Side-chain swaps in a minibinder against an Algoriphagus DUF1871 protein

The target is a DUF1871 domain-containing protein from Algoriphagus.

Target sequence: MDINHKINEVLKKWNPIGVKGVDLEIEYVRYVDEIIDCVRNKNNLLNLIEDIEANRIGFFYTSSEDRKLVVDQVLSILKEDQ

Starting binder sequence: NLSLKELVEIAKELLKKIRKLYDANPEKSPTIDAIIRKHEEFVEEMKDKERAKEFVKAVEKLKKGLENQ

The two are predicted to dock like this:
Amino acid sequence: MDINHKINEVLKKWNPIGVKGVDLEIEYVRYVDEIIDCVRNKNNLLNLIEDIEANRIGFFYTSSEDRKLVVDQVLSILKEDQ
Amino acid sequence: NLSLKELVEIAKELLKKIRKLYDANPEKSPTIDAIIRKHEEFVEEMKDKERAKEFVKAVEKLKKGLENQ
Repeated sequence: MDINHKINEVLKKWNPIGVKGVDLEIEYVRYVDEIIDCVRNKNNLLNLIEDIEANRIGFFYTSSEDRKLVVDQVLSILKEDQ
Repeated sequence: NLSLKELVEIAKELLKKIRKLYDANPEKSPTIDAIIRKHEEFVEEMKDKERAKEFVKAVEKLKKGLENQ
């Protein structure tokens, strides 16, 4: 299974905007490459996830625990790809 | 010192202006529409005064972003 697909599935489960149906498959795809680059460049992924929700979406709708889970799941996916 | 009720009303009035700005723009964005809709839904669930203060700030920022298009 494609790494991009696995990361998109994590973002779909997180779903801070609450998008439904076919739009859910594509809504968060725009963040996937940036997330991969963030981890591979050893930048702070939690800061990026926080920025996405607070500044690009516009408000923290999800909890800090939800964002930490996203981080942990992304890191797990990218560790397996080695 | 605004009450929770007053903060919610401020946010609702700002969201009405935001919806008008969005509707007036001929370039529609499903993503922006979904974001506005999430804010509109969330304001009806607001029960925490400190979150309401932050929400008003977030709605002000959203409005300014749409005004600059």

All structures and outcomes here are computed predictions, with nothing measured in a laboratory.

1. The first mutant carries Phe42→Val in binder helix 2, where the phenylalanine rests against target Phe59 and Tyr61. With this swap, the target is predicted to find the binder a looser partner. No reliable complex emerges, perhaps because valine is too short to replace the ring's contacts in this setting.

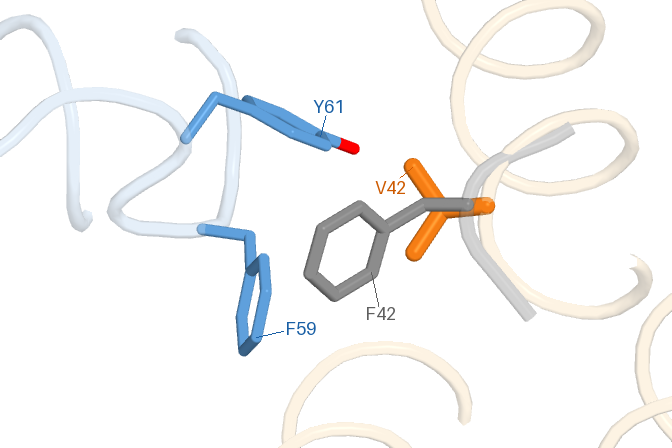
Phe42→Val beside target Phe59 and Tyr61, with the old side chain gray, the new one orange and target residues blue. Only one of the repeated predictions is pictured each time, with dashes for its possible hydrogen bonds; the text goes by what most predictions agree on, which may be fewer bonds.

2. Phe42→Leu/Glu54→Gln/Ala58→Glu alters three neighbors of target Phe59: binder Phe42 and Ala58 pack against it, and Glu54 grazes it. The swaps reduce predicted affinity. The binder has no convincing placement; losing a ring or putting charge beside a hydrophobic residue could each be responsible.

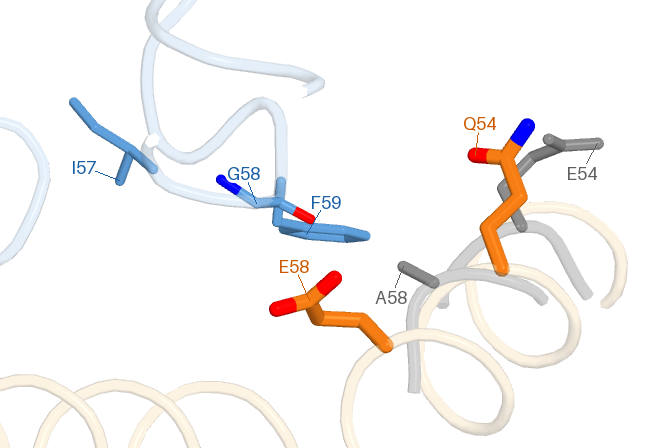
Ala58→Glu and Glu54→Gln near target Ile57, Gly58 and Phe59.

3. In Thr31→Ile/Lys38→Leu/Phe55→Tyr, the original threonine hydrogen-bonds to target Arg30, the lysine lies along target Ile17 and Tyr61, and the phenylalanine meets target Phe59. Next to the current lead, still the starting design, this mutant is predicted to bind worse. Its position is uncertain, and the missing threonine hydroxyl is only one possible cause.

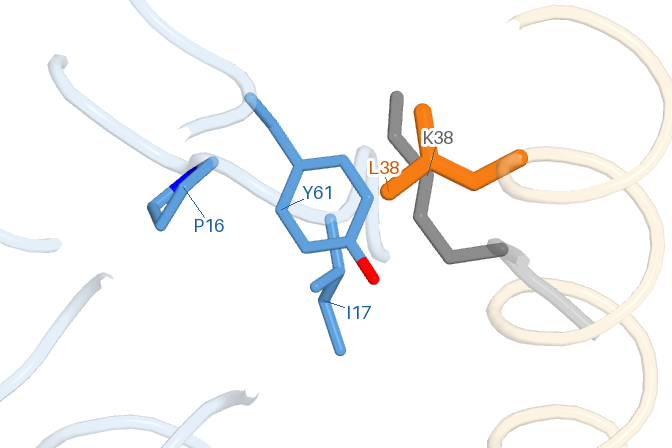
Lys38→Leu with target Pro16, Ile17 and Tyr61.

4. Thr31→Lys changes only the binder loop residue that bonds to and leans on target Arg30. With lysine here, the target is expected to find a looser partner. No dependable complex forms, plausibly because a long, positive side chain makes a poor neighbor for arginine.

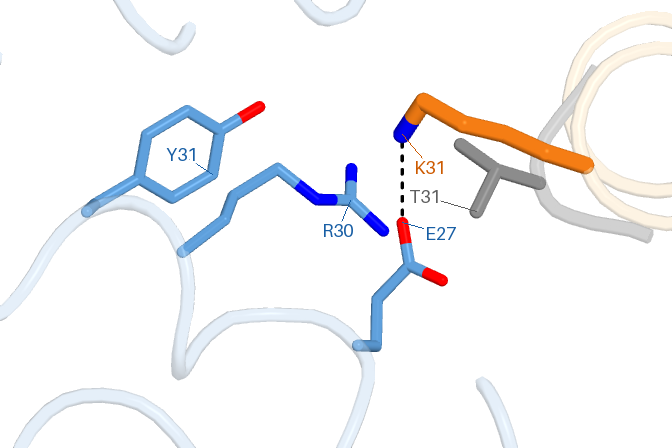
Thr31→Lys near target Glu27, Arg30 and Tyr31.

5. Phe42→Tyr adds a hydroxyl to the ring that touches target Phe59 and Tyr61. The swap enhances predicted affinity, and this mutant becomes the current lead. Tyrosine keeps both contacts, as expected of a similar ring, but the contacts do not explain the gain.

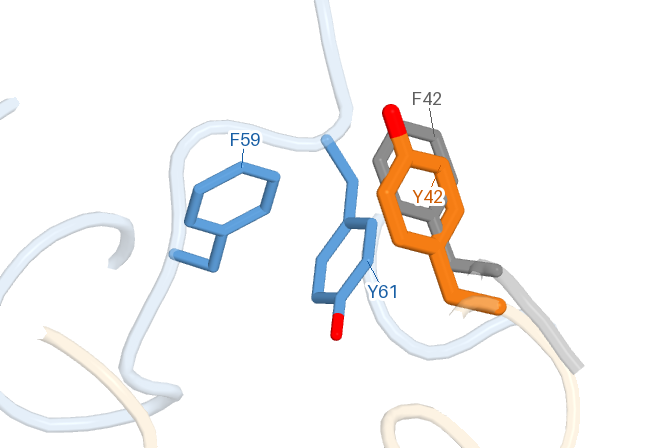
Phe42→Tyr beside target Phe59 and Tyr61.

6. Asn25→Asp/Ile35→Ala/Glu54→Lys changes a loop asparagine with no lasting target contact, a helix 2 isoleucine seated on target Ile17 and Ile57, and the glutamate skimming target Phe59. Next to the current lead, the mutant is predicted to bind far worse. It cannot be placed reliably, and the effects of trimmed packing and altered charges cannot be separated.

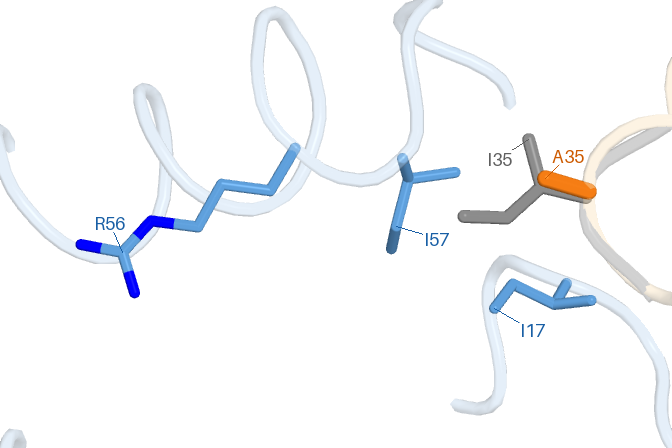
Ile35→Ala, overlaid on the earlier design's pose, with target Ile17, Arg56 and Ile57.

7. Ile32→Ser/Tyr42→Val/Ala58→Ser replaces a loop isoleucine without a regular partner, the tyrosine against target Phe59 and Tyr61, and the alanine against target Phe59. With these swaps, the target is predicted to find a far tighter partner, and all three are carried forward. Binder Ser32 hydrogen-bonds to target Glu27, Val42 packs against target Tyr61, and Ser58 brushes target Gly58 and Phe59. Binder His39 also gains a bond to the backbone of target Gly58. Since valine alone was unfavorable in mutant 1, the new polar contacts may make a ring at position 42 dispensable.

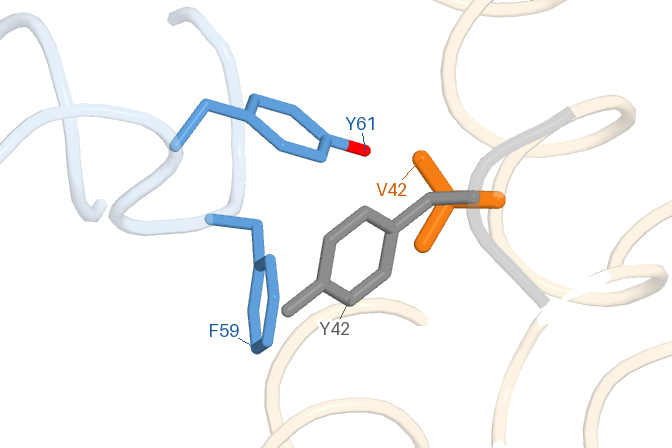
Tyr42→Val beside target Phe59 and Tyr61.

8. In Ala11→Gly/Ile35→Ala/Val59→Leu, only the isoleucine has steady contacts beforehand, with target Ile17 and Ile57. The swaps greatly enhance predicted affinity, making this mutant the current lead. Binder Ala35 retains target Ile57, Leu59 just reaches target Gly58, and Gly11 stays off the interface. New hydrogen bonds join the binder's Ser29 backbone to target Arg30 and binder Thr31 to the backbone of target Arg56, while binder His39 moves its backbone bond from target Gly58 to Ile57. A smaller residue 35 may let the loop settle closer, although the same swap appears in mutant 6, so context probably matters.

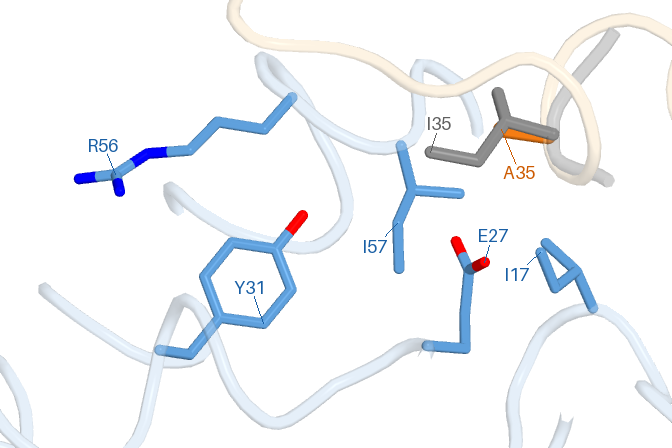
Ile35→Ala among target Ile17, Glu27, Tyr31, Arg56 and Ile57.

9. Glu54→Asp shortens a helix 3 side chain at the fringe of target Phe59. Next to the current lead, the mutant is predicted to bind about equally well, and it is not kept. Aspartate preserves both the charge and the faint contact, which probably explains the tolerance.

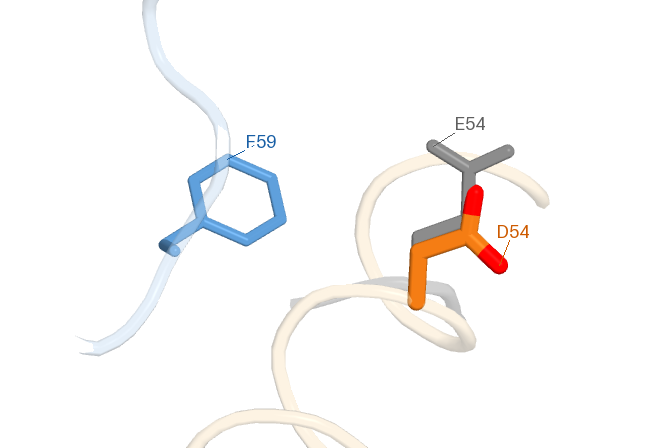
Glu54→Asp beside target Phe59.

10. Arg51→Val replaces a long helix 3 side chain lying against target Phe59. With valine here, the target is expected to find an essentially unchanged partner, so the current lead stands. Valine only grazes the ring, suggesting that the arginine's packing contributes little.

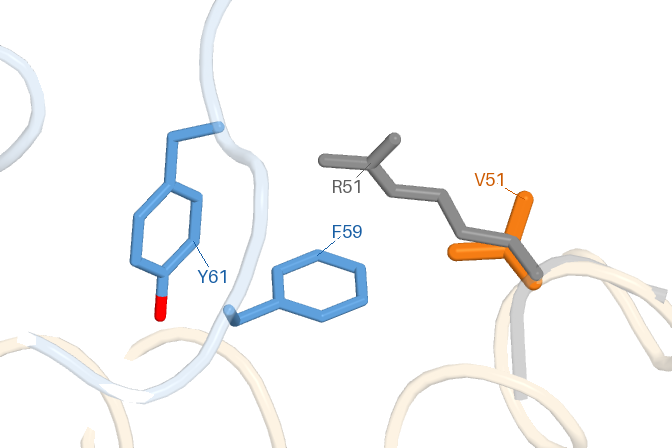
Arg51→Val near target Phe59 and Tyr61.

11. Glu54→Val puts a hydrophobic residue where glutamate lightly touches target Phe59. The swap is roughly neutral for predicted affinity and is not adopted. Valine packs more fully against the ring, so extra contact at this edge seems to be worth little.

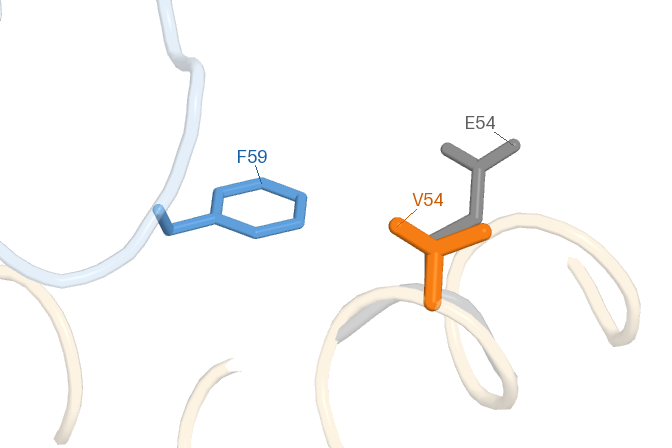
Glu54→Val beside target Phe59.

12. Ser32→Lys/Ala35→Trp/Arg51→Tyr changes the serine bonded to target Glu27, the alanine on target Ile57 and the arginine on target Phe59. Next to the current lead, the mutant is predicted to bind far worse. No credible arrangement appears. Tryptophan may crowd a space suited to alanine, and lysine may be too long to reproduce the serine's bond despite its complementary charge.

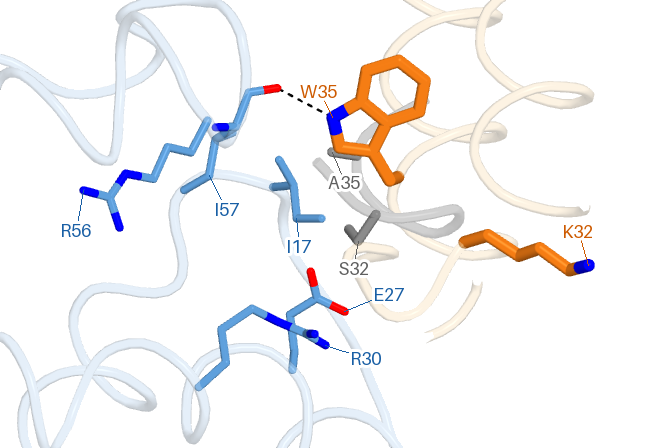
Ala35→Trp and Ser32→Lys with target Ile17, Glu27, Arg30, Arg56 and Ile57.

13. Ser58→Ala restores the starting residue at a site that, in the current lead, packs against target Phe59. With this reversal, the target is predicted to find much the same partner, and serine stays. Alanine makes the same contact, so the hydroxyl appears unnecessary.

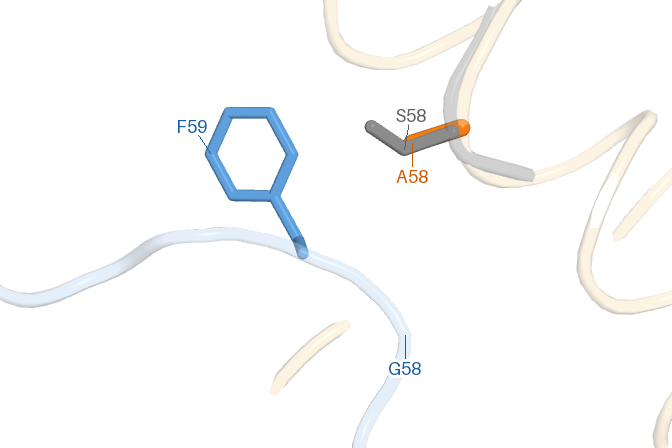
Ser58→Ala near target Gly58 and Phe59.

14. In Pro30→Asp/Ala34→Tyr/His39→Leu, the proline skims target Arg30, Tyr31 and Arg56, and the alanine skims target Ile17, Val19 and Glu27. The histidine nestles against target Ile57, Gly58 and Tyr61, hydrogen-bonding to that tyrosine and the isoleucine's backbone. The swaps sharply reduce predicted affinity. Binder Asp30 meets target Arg56 and bonds through its backbone to target Tyr31, while Tyr34 covers target Ile17, Val19 and Asp23 and bonds to the backbone of target Lys20. However, binder Leu39 keeps only target Gly58, and binder Ser29, Lys61 and Leu62 lose contacts. The additions apparently cannot offset these losses, which include both histidine bonds.

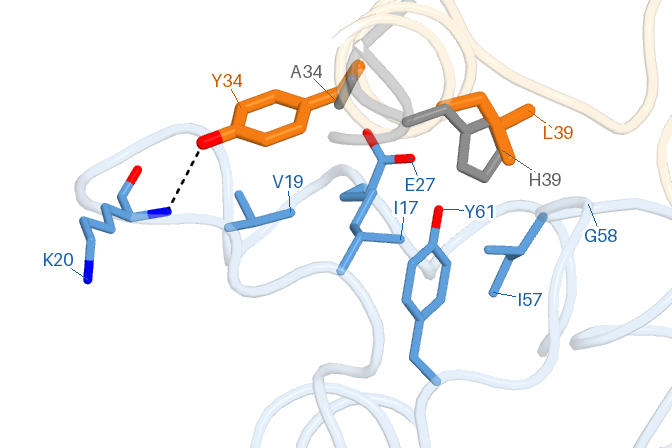
His39→Leu and Ala34→Tyr with target Ile17, Val19, Lys20, Glu27, Ile57, Gly58 and Tyr61.

15. Thr31→Ile/Arg51→Ile/Phe55→Met replaces the threonine bonded to target Arg30 and the Arg56 backbone, along with two residues resting on target Phe59. Next to the current lead, the mutant is predicted to bind far worse. Binder Met55 reaches target Phe59 and Tyr61, but both isoleucines make only glancing contact, and binder Ser29, Ala35 and Leu62 lose interactions. As position 51 tolerates valine, disruption of the loop's hydrogen bonds seems a likelier cause than loss of the arginine.

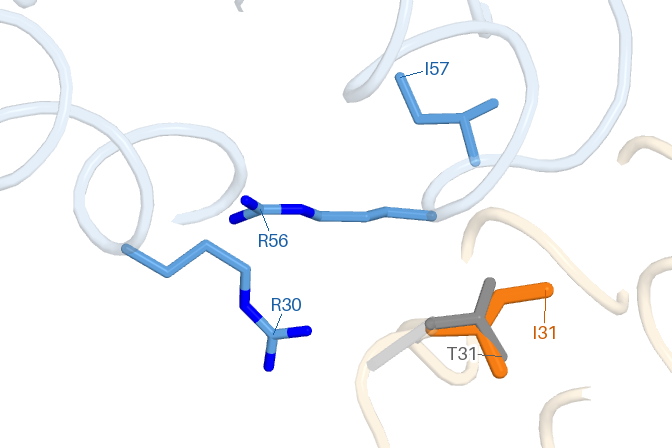
Thr31→Ile near target Arg30, Arg56 and Ile57.

16. Ser32→Leu/Arg51→Ile/Leu59→Phe alters the serine bonded to target Glu27, the arginine on target Phe59 and the leucine brushing target Gly58. With these swaps, the target is expected to find a far looser partner. The complex is poorly defined. Leucine's side chain cannot hydrogen-bond to glutamate, and added bulk at position 59 may compound that loss.

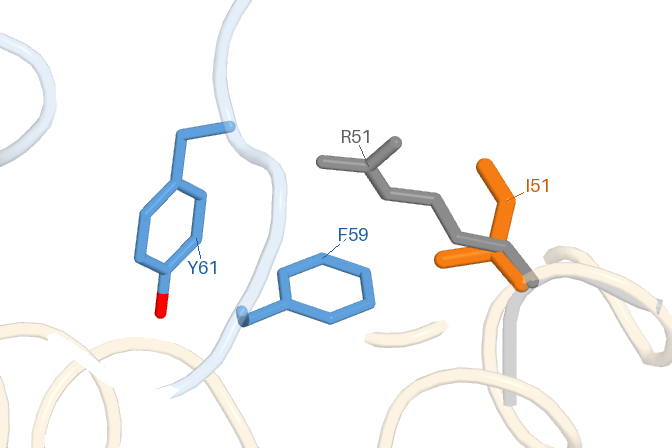
Arg51→Ile, overlaid on the earlier design's pose, with target Phe59 and Tyr61.

17. Ala34→Leu/Phe55→Tyr/Ser58→Gln enlarges the alanine bordering target Ile17, Val19 and Glu27, and two residues against target Phe59. The swaps strongly reduce predicted affinity. Yet binder Leu34 packs against target Val19, Asp23 and Glu27, Tyr55 hydrogen-bonds to target Tyr61, and Gln58 bonds to the backbone of target Ala54. Target Phe59 remains covered, now also by binder Glu54. These contacts leave the decline unexplained.

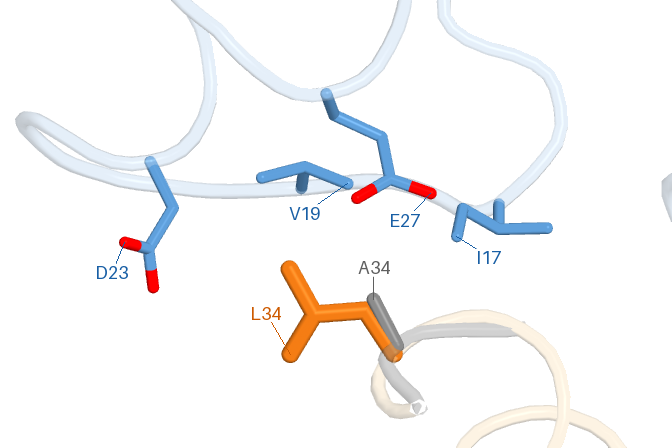
Ala34→Leu among target Ile17, Val19, Asp23 and Glu27.

18. Pro30→Asp/Ala35→Trp/Glu54→Val changes the proline grazing target Arg30, Tyr31 and Arg56, the alanine on target Ile57, and the glutamate skimming target Phe59. Next to the current lead, the mutant is predicted to bind far worse. No trustworthy placement results. Because Glu54→Val is neutral alone, suspicion falls on the tryptophan's bulk or the loss of the loop's rigid proline.

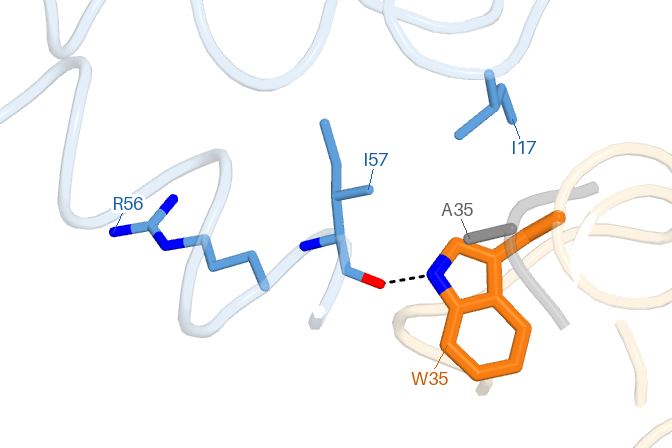
Ala35→Trp near target Ile17, Arg56 and Ile57.

19. In Ser29→Phe/Arg51→Lys/Leu62→Gly, the serine's backbone bonds to target Arg30, the arginine lies on target Phe59, and the leucine covers target Gly58. With these swaps, the target is predicted to find a much looser partner. Binder Phe29 merely brushes target Arg30, while binder Lys51 and Gly62 make no lasting contact. Binder Ala35 gains target Ile17, but binder Thr31 loses its bond to target Arg30 and Ser58 leaves target Phe59. A disturbed loop and the missing leucine may both contribute.

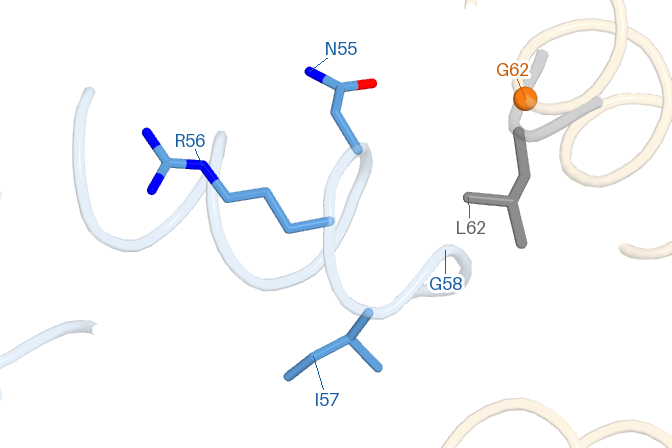
Leu62→Gly beside target Asn55, Arg56, Ile57 and Gly58.

The best design overall is mutant 8, which differs from the start by Ala11→Gly/Ile32→Ser/Ile35→Ala/Phe42→Val/Ala58→Ser/Val59→Leu. It is predicted to bind far better than the starting design, through a confidently modelled interface.

Final binder sequence: NLSLKELVEIGKELLKKIRKLYDANPEKSPTSDAAIRKHEEVVEEMKDKERAKEFVKSLEKLKKGLENQ

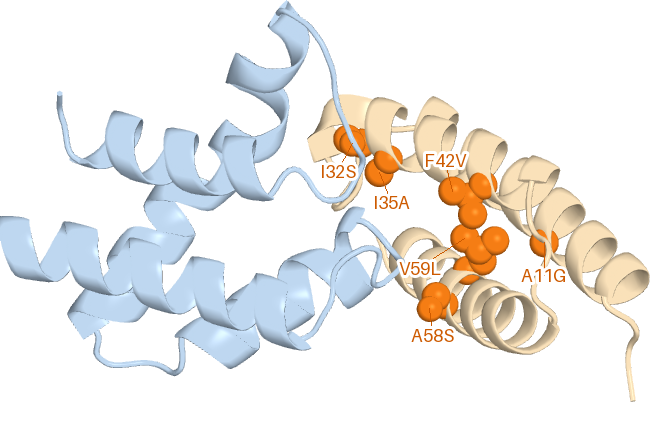
The final complex, with the target pale blue, the binder pale orange and side chains that differ from the start as orange spheres.

The predictions favor a binder loop with small polar residues. Binder Ser29 and Thr31 offer their backbones to target Arg30, Thr31 also bonds to the backbone of target Arg56, and Ser32 bonds to target Glu27. In helix 2, they favor a small residue 35 against target Ile57 and a histidine at 39 that bonds to target Tyr61 and the Ile57 backbone. Binder Lys38 spans target Ile17 and Tyr61. Position 42 prefers a ring in the starting design, but valine serves once accompanied by the other swaps.

In helix 3, the favored design surrounds target Phe59 with binder Phe55 and a small residue 58, either serine or alanine, while binder Lys61 bonds to target Asn55 and Leu62 covers target Gly58. Binder positions 51 and 54 tolerate the single swaps tried. The predictions disfavor large replacements at binder positions 29, 31, 32, 34, 35 and 58, and the removal of binder Pro30, His39 or Leu62, although most of this evidence comes from combined swaps. Additional contacts alone do not ensure better predicted binding.